Fitting a nanobody to an HNH nuclease domain protein

A protein surface that mixes hydrocarbon with charge poses a double problem for a binder, which must cover the nonpolar side chains without leaving nearby polar groups cut off from both water and a partner. The site considered here, on an HNH nuclease domain-containing protein from Bacteroidota, is of this kind: isoleucines and a leucine lie among arginines, aspartates and exposed backbone.

The target sequence is: MIPETHGSYAGLILHPKWKSKRKEIIERDNHRCIICSSKKGLQVHHRQYHFIYATKKFKVPWDYDNSLLITLCSKCHSRGHSKFKVPSLII

The starting nanobody (VHH) is: QLQLVESGGGLVQAGGSMRLSCAASRNIINYVMGWHRQAPGKQRELVAKIFLGFIYYADSVKGRFTISRDNTKNTVYLQMNSLKVEDTAVYYCAAKDLLNGRTYWGQGTQVTVSS

Modelled complex:
Amino acid sequence: MIPETHGSYAGLILHPKWKSKRKEIIERDNHRCIICSSKKGLQVHHRQYHFIYATKKFKVPWDYDNSLLITLCSKCHSRGHSKFKVPSLII
Amino acid sequence: QLQLVESGGGLVQAGGSMRLSCAASRNIINYVMGWHRQAPGKQRELVAKIFLGFIYYADSVKGRFTISRDNTKNTVYLQMNSLKVEDTAVYYCAAKDLLNGRTYWGQGTQVTVSS
Repeated sequence: MIPETHGSYAGLILHPKWKSKRKEIIERDNHRCIICSSKKGLQVHHRQYHFIYATKKFKVPWDYDNSLLITLCSKCHSRGHSKFKVPSLII
Repeated sequence: QLQLVESGGGLVQAGGSMRLSCAASRNIINYVMGWHRQAPGKQRELVAKIFLGFIYYADSVKGRFTISRDNTKNTVYLQMNSLKVEDTAVYYCAAKDLLNGRTYWGQGTQVTVSS
């Protein structure tokens, strides 16, 4: 059974490596939501999470290929959350 | 090296319909695909975008235009209904690569709406 994603990510989003990755993705996305182009309320979201079976832990949030991360505003994120679930893959 | 080829443009009477196609030279799953247009003397403007299940339309086309895609054919479509003279423009297909952030453009296809 795959456990609930990223409750443990709360401390990791303060990590310098996450801050660096987040900045990289926002710059790639021209500081705009990739869907509606809004500049407000931007967050970086994973398109999928990877659960490492051997360690029983999810990968740290910065250890993902750039194509698996996207910049969304809060409105587009809320709409996407209600329409799509982010998959978790066992590795 | 992603190449995009638009087709389906032409002359249409106001109130009419037209479908544009954009064939991509490779798989488009990791691209944010979109349509832009440029009318004479104006700047290029976003018309619609599609990525996975997310779709965006400019206010000027909501309810009249529909963007869709077929990943098996690497093709994006723009169905344009209830066309108006102000929809006259060159329509460009665009693809934003989520790996590196670069945008690729097609050559454009002319849409002319006559009254």

All structures and changes in binding described here are predictions, not measurements. Residues are numbered sequentially along each chain, not by an antibody scheme, and belong to the nanobody unless assigned to the target. CDR1, CDR2 and CDR3 are its binding loops. Each design is made from, and compared with, the best one so far, called the parent.

Design 1. Lys49Leu + Leu99Tyr is expected to hurt binding severely. In the parent, Lys49 of CDR2 lies against target Ile35 and hydrogen-bonds to target Ser37 and the backbone of target Ile34, while Leu99 of CDR3 only grazes the surface. A leucine side chain cannot donate hydrogen bonds, which may explain the loss, but the variant has no reliable modelled pose and the two mutations cannot be separated. Neither is kept.

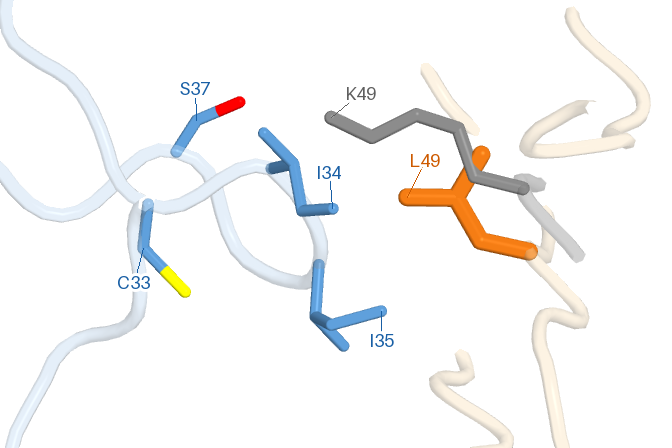
Lys49Leu beside target Ile34, Ile35 and Ser37, with the old side chain gray, the new one orange and target residues blue. Only one of the repeated predictions is pictured each time, with dashes for its possible hydrogen bonds; the text follows the consensus of the predictions, so the two can differ.

Design 2. Lys49Phe, made alone, is also expected to hurt greatly. Phenylalanine offers ample nonpolar surface to the target's isoleucines, but it replaces a flexible chain and its ammonium tip with a rigid ring. The new contacts are uncertain, so lost hydrogen bonding and poor fit are both possible causes.

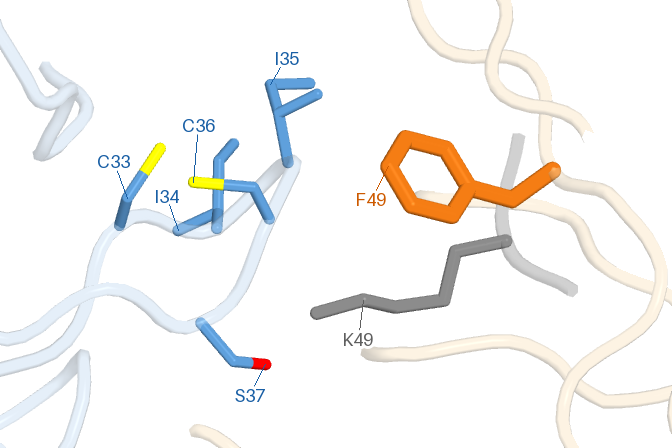
Lys49Phe and the target segment from Cys33 to Ser37.

Design 3. With Val32Tyr, in CDR1, the expected result is a large loss of binding. The small, branched valine rests against target Ile34. Tyrosine is much longer and probably lacks room there, although the variant cannot be placed on the target well enough to confirm a clash. Val32 stays.

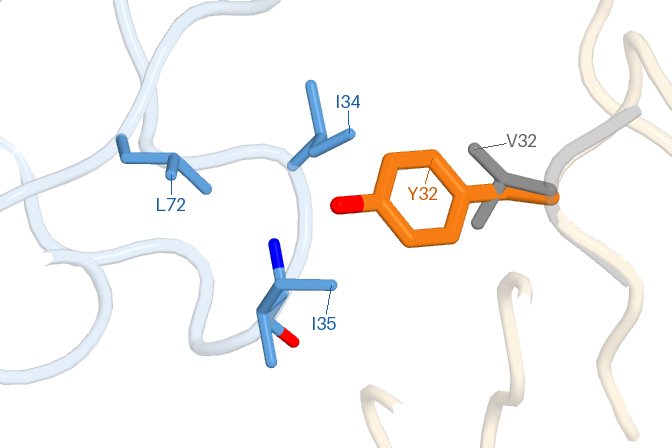
Val32Tyr, overlaid on the parent's pose, near target Ile34, Ile35 and Leu72.

Design 4. Lys49Trp is expected to hurt badly, and the parent stands. No dependable binding geometry emerges. Tryptophan does have a hydrogen-bond donor, but it is uncharged and fixed in a bulky ring, so it presumably cannot reproduce the way lysine reaches the target's Ile34 backbone and Ser37.

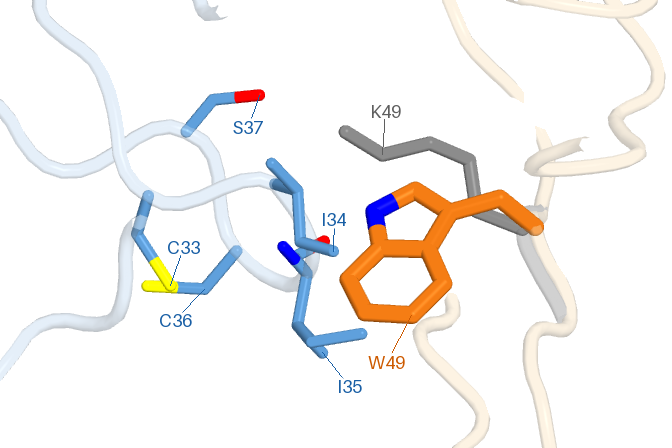
Lys49Trp, overlaid on the parent's pose, beside target Ile34, Ile35, Cys36 and Ser37.

Design 5. Leu99Lys is expected to help, and this design becomes the parent. Leu99 skims target Arg28, Asp65, Asn66 and Ser67, and the lysine remains in similarly light contact with all but the arginine. No new bond accounts for the gain. A reasonable inference is that a charged side chain suits this peripheral CDR3 position better than hydrocarbon, especially with the target's negative Asp65 nearby.

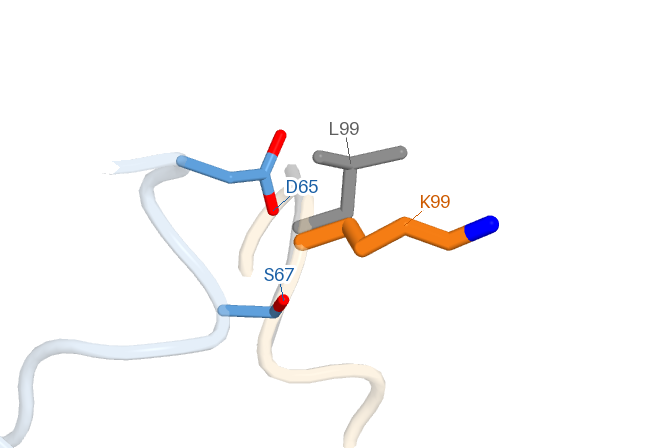
Leu99Lys near target Asp65 and Ser67.

Design 6. Together, Phe51Val + Leu98Arg are expected to hurt severely. Phe51 of CDR2 covers target Ile34, Arg47 and Ile70. Leu98 of CDR3 lies against target Arg28, Ser67 and Ile70, and its backbone hydrogen-bonds to that arginine. The variant has no trustworthy pose. Valine may be too short to fill the space, and arginine brings positive charge toward an already positive patch; either could be responsible, and both are dropped.

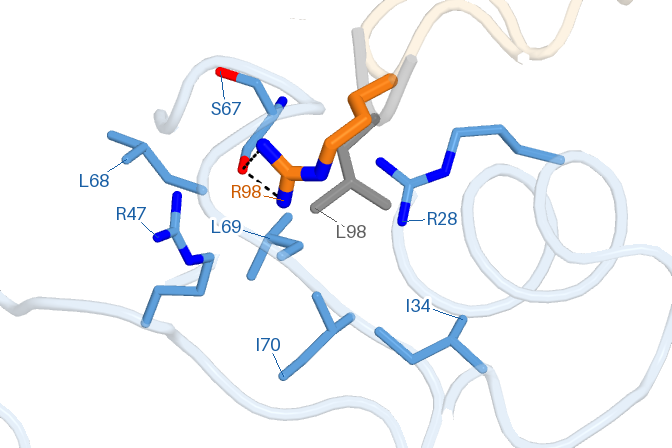
Leu98Arg among target Arg28, Arg47, Ser67 and Ile70.

Design 7. Lys96Leu, in CDR3, is expected to hurt. The lysine donates a hydrogen bond to the backbone of target Arg28, whereas leucine settles against target Ile34. Elsewhere, Lys99 gains a salt bridge to target Asp65. These additions apparently fail to repay the loss of the lysine and its bond to the backbone, so Lys96 is retained.

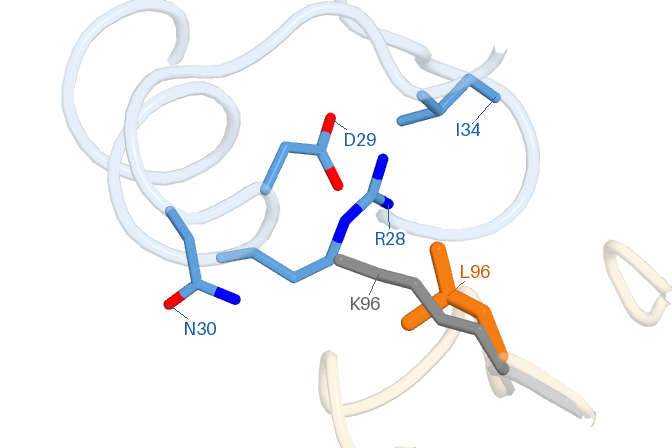
Lys96Leu with target Arg28, Asp29, Asn30 and Ile34.

Design 8. The CDR2 pair Leu52Asp + Phe54Tyr is expected to help greatly, and both mutations are carried forward. Leu52 only brushes target Arg47 and Phe84, but Asp52 forms a salt bridge with the arginine. Tyr54 covers the same target residues as phenylalanine: Ile35, Leu72, Gly80 and Phe84. In CDR1, the Ile29 backbone gains a hydrogen bond to target Arg47, and Asn30 meets target Ser67. Charge pairing is an attractive explanation, though this design does not isolate it.

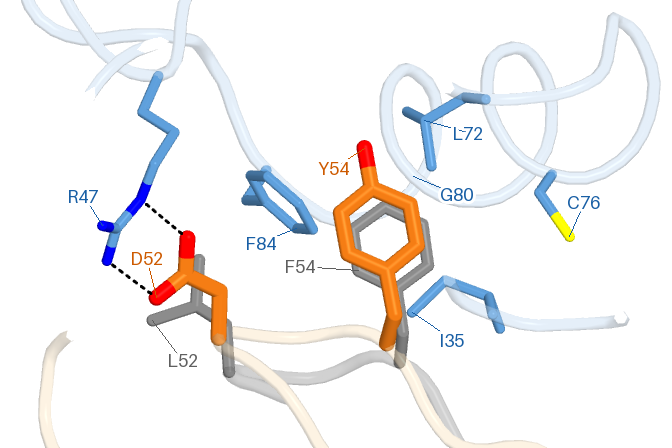
Leu52Asp + Phe54Tyr with target Ile35, Arg47, Leu72, Gly80 and Phe84.

Design 9. Binding is expected to suffer with Ile55Tyr + Leu98Gln, so the parent is unchanged. Position 55 in CDR2 stays marginal, the tyrosine grazing target Arg79 as well as Ile35. Gln98 preserves the backbone hydrogen bond to target Arg28 but gives up packing against target Ile70, and Lys96 loses its hold on the target's Arg28 backbone and Asp29. A polar amide may be a poor substitute for leucine here, although the tyrosine could contribute.

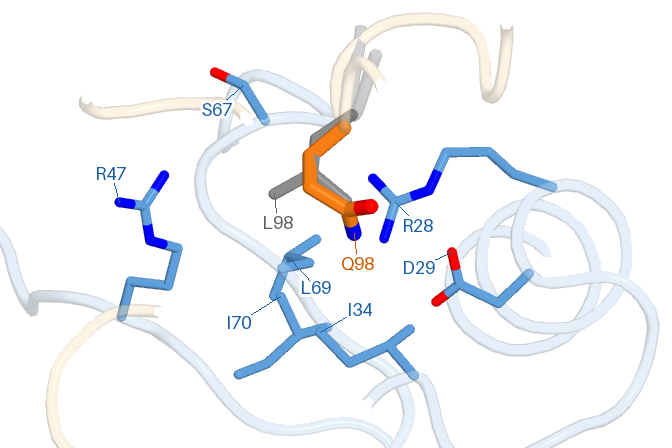
Leu98Gln near target Arg28, Asp29, Ser67 and Ile70.

Design 10. Tyr56Leu + Leu98Gln is likewise expected to hurt and is set aside. Leu56 in CDR2 keeps the tyrosine's contacts with target Ile35 and Cys36. This time Gln98 retains target Ile70, leaves target Ser67 and hydrogen-bonds to the backbone of target Leu69. Among other shifts, the Lys49 hydrogen bond moves from the backbone of target Ile34 to that of Ile35, and Lys96 again loses its bond to target Arg28. That recurring loss casts suspicion on the shared glutamine.

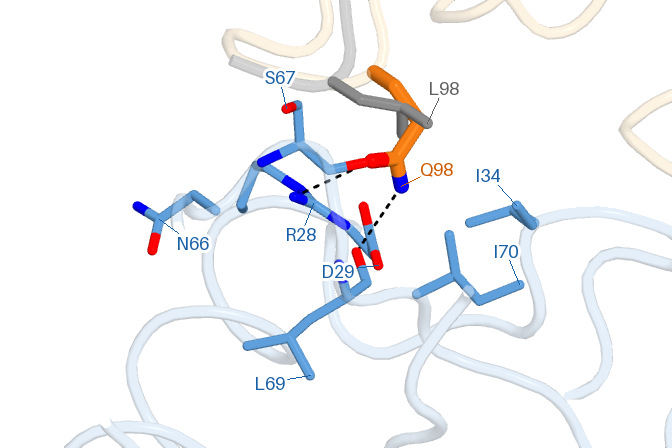
Leu98Gln near target Arg28, Ser67, Leu69 and Ile70.

Design 11. Tyr54Phe + Tyr56Val is expected to make little difference, and the parent is kept. Phe54 still covers target Ile35, Gly80 and Phe84, though not Leu72, while Val56 scarcely reaches target Ile35. Phe51 takes up contact with that isoleucine as Lys49 relinquishes it. Unless opposing effects cancel, neither the hydroxyl at 54 nor the ring at 56 is essential, which points tentatively to Asp52 as the larger contributor in design 8.

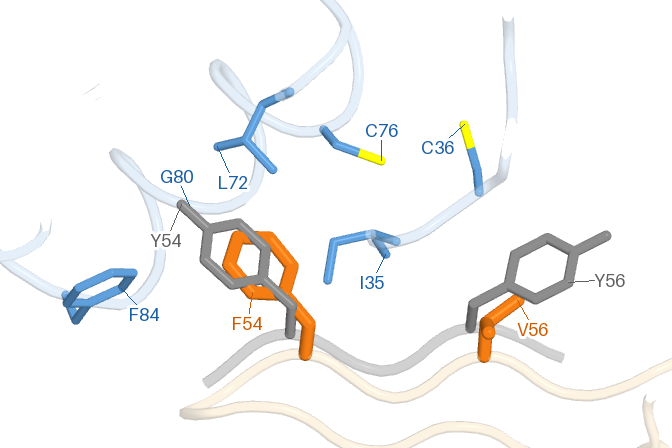
Tyr54Phe + Tyr56Val with target Ile35, Cys36, Leu72, Gly80 and Phe84.

Design 12. For Phe51Glu + Leu98Asn, the expectation is a steep fall in binding. Both parental side chains contact target Ile70, and both replacements are polar. Glutamate might in principle pair with target Arg47, but no credible pose supports this. Stripping nonpolar cover from this region is a plausible cause, without showing which mutation matters more. Neither is adopted.

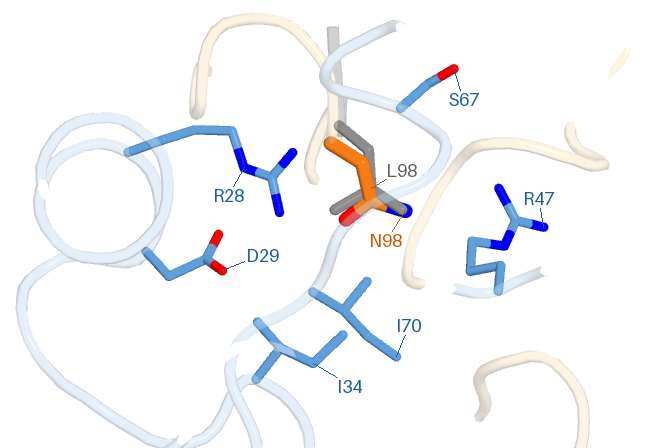
Leu98Asn, overlaid on the parent's pose, among target Arg28, Arg47, Ser67 and Ile70.

Design 13. Gly53Ile + Tyr56Leu is expected neither to help nor to hurt appreciably. Gly53 in CDR2 hardly reaches the target, whereas isoleucine lies against target Gly80, Lys83 and Phe84. However, Asp52 loses its salt bridge, Tyr54 leaves target Phe84, and Leu56 holds target Ile35 but not Cys36. The new packing may simply offset what is displaced, and the parent stays.

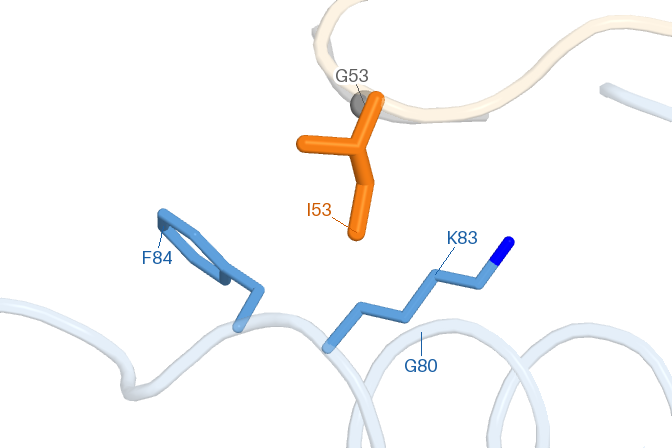
Gly53Ile beside target Gly80, Lys83 and Phe84.

Design 14. Lys49Met + Asn100Lys is expected to hurt greatly and is discarded. Methionine resembles lysine in shape, yet it loses the hydrogen bond to the target's Ile34 backbone and makes only glancing contact with target Ile34 and Ile35. Position 100 in CDR3 grazes target Arg28 before and after. The result fits a need for the ammonium group at 49, as in the earlier replacements, though repulsion between Lys100 and the arginine cannot be excluded.

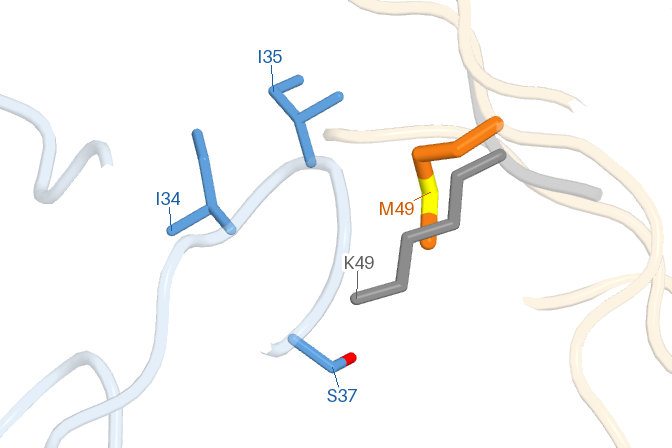
Lys49Met beside target Ile34, Ile35 and Ser37.

Design 15. Phe51Leu is expected to help, giving a new parent. Leucine maintains contact with target Arg47 and Ile70 while giving up target Ile34. Other residues gain packing: Asp52 against target Phe84, Tyr54 against target Ile70, and Leu98 against target Arg47. A somewhat smaller side chain that is still hydrophobic seems to let the surrounding loops seat more closely.

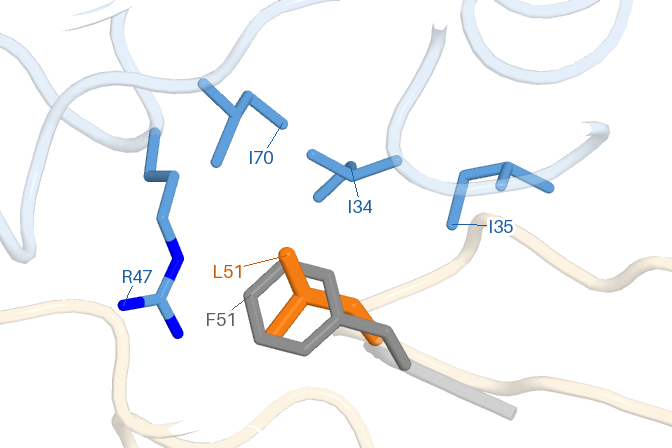
Phe51Leu among target Ile34, Ile35, Arg47 and Ile70.

Design 16. Ile55Glu leaves expected binding about where it was and is not kept. Like isoleucine, the glutamate only skirts target Ile35 and Arg79. It also approaches target Lys83, but forms no salt bridge. At this edge of the site, water probably solvates the charges about as well as a partner would.

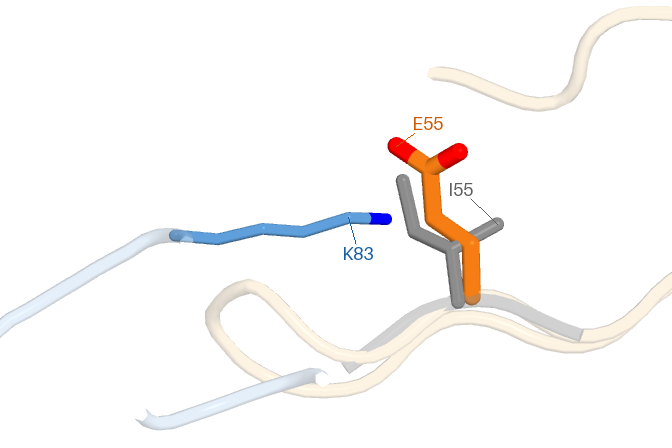
Ile55Glu near target Lys83.

Design 17. Leu98Asp is expected to hurt severely. Aspartate does form a salt bridge with target Arg28, but the backbone hydrogen bond from position 98 disappears, along with packing against target Arg47, Ser67 and Ile70. Lys96 also loses its bond to the target backbone. An added charge pair appears to be poor compensation for leucine's fit, in keeping with every paired mutation that made this position polar. Leu98 remains.

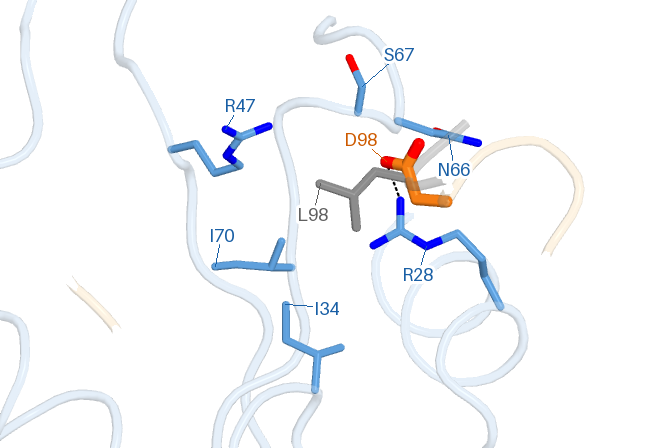
Leu98Asp among target Arg28, Arg47, Ser67 and Ile70.

Design 18. Little change is expected from Tyr56Phe. Either ring rests against target Ile35 and Cys36, so the hydroxyl seems to contribute little. This agrees with the tolerance of valine and leucine in designs 11 and 13. The parent keeps its tyrosine.

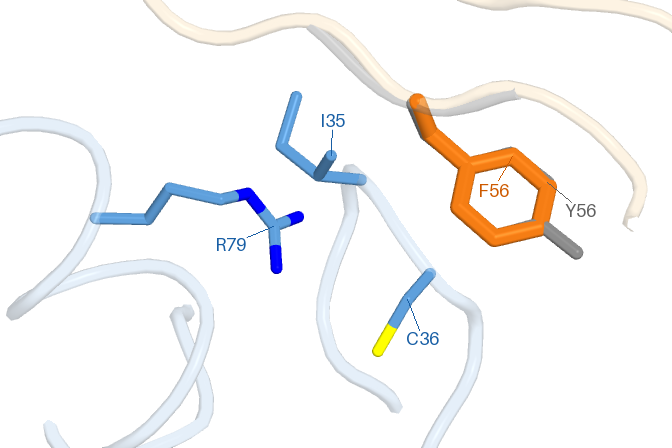
Tyr56Phe with target Ile35, Cys36 and Arg79.

Design 19. Ile55Tyr, on its own, is expected to be roughly neutral and is not carried forward. Tyrosine exchanges faint contacts with target Ile35 and Arg79 for a hydrogen bond to target Lys83, which may merely replace bonds to water. Although the parent has since changed, this result further suggests that Leu98Gln causes the loss in design 9.

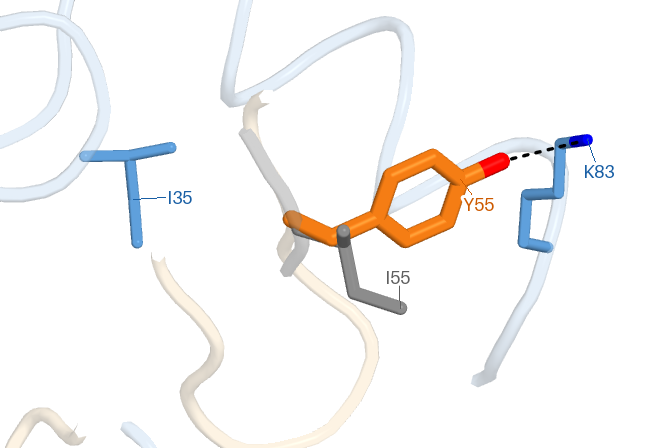
Ile55Tyr with target Ile35 and Lys83.

The best design overall is design 15, which carries Phe51Leu + Leu52Asp + Phe54Tyr + Leu99Lys. It is predicted to bind far better than the starting nanobody, and its interface is modelled with confidence.

Its sequence is: QLQLVESGGGLVQAGGSMRLSCAASRNIINYVMGWHRQAPGKQRELVAKILDGYIYYADSVKGRFTISRDNTKNTVYLQMNSLKVEDTAVYYCAAKDLKNGRTYWGQGTQVTVSS

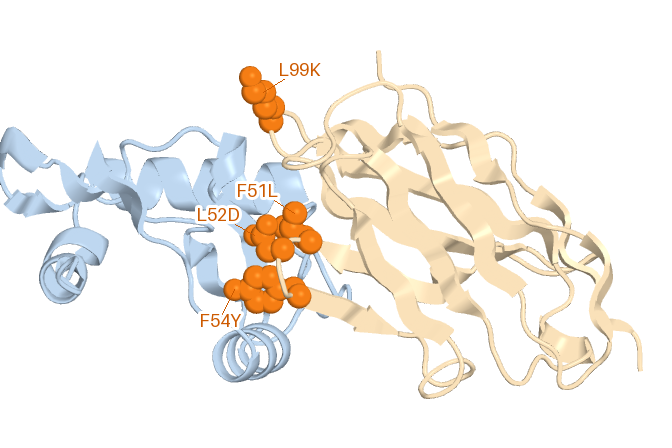
The whole final complex, with the target pale blue, the nanobody pale orange and side chains that differ from the start as orange spheres.

The predictions favor a binder that covers the target's nonpolar patch while bonding to the backbone beside it. Leu51 and Leu98 supply medium-sized hydrophobic side chains against target Ile70 and Arg47, and an aromatic ring at 54 spans target Ile35, Ile70, Leu72, Gly80 and Phe84. Lysine is preferred at 49 and 96, where it reaches the backbone of target Ile34 and Arg28, respectively. Target Arg47 finds polar partners in Asn30, the Ile29 backbone and Asp52, although the aspartate's benefit is seen only together with Tyr54. At the rim, lysine is favored over leucine at 99, while 55 and 56 accept several side chains without evident gain.

The changes to avoid, on these predictions, are hydrophobic or aromatic replacements for Lys49, leucine in place of Lys96, a bulky ring at 32, and polar or charged residues at 98, even when they offer a new hydrogen bond or salt bridge.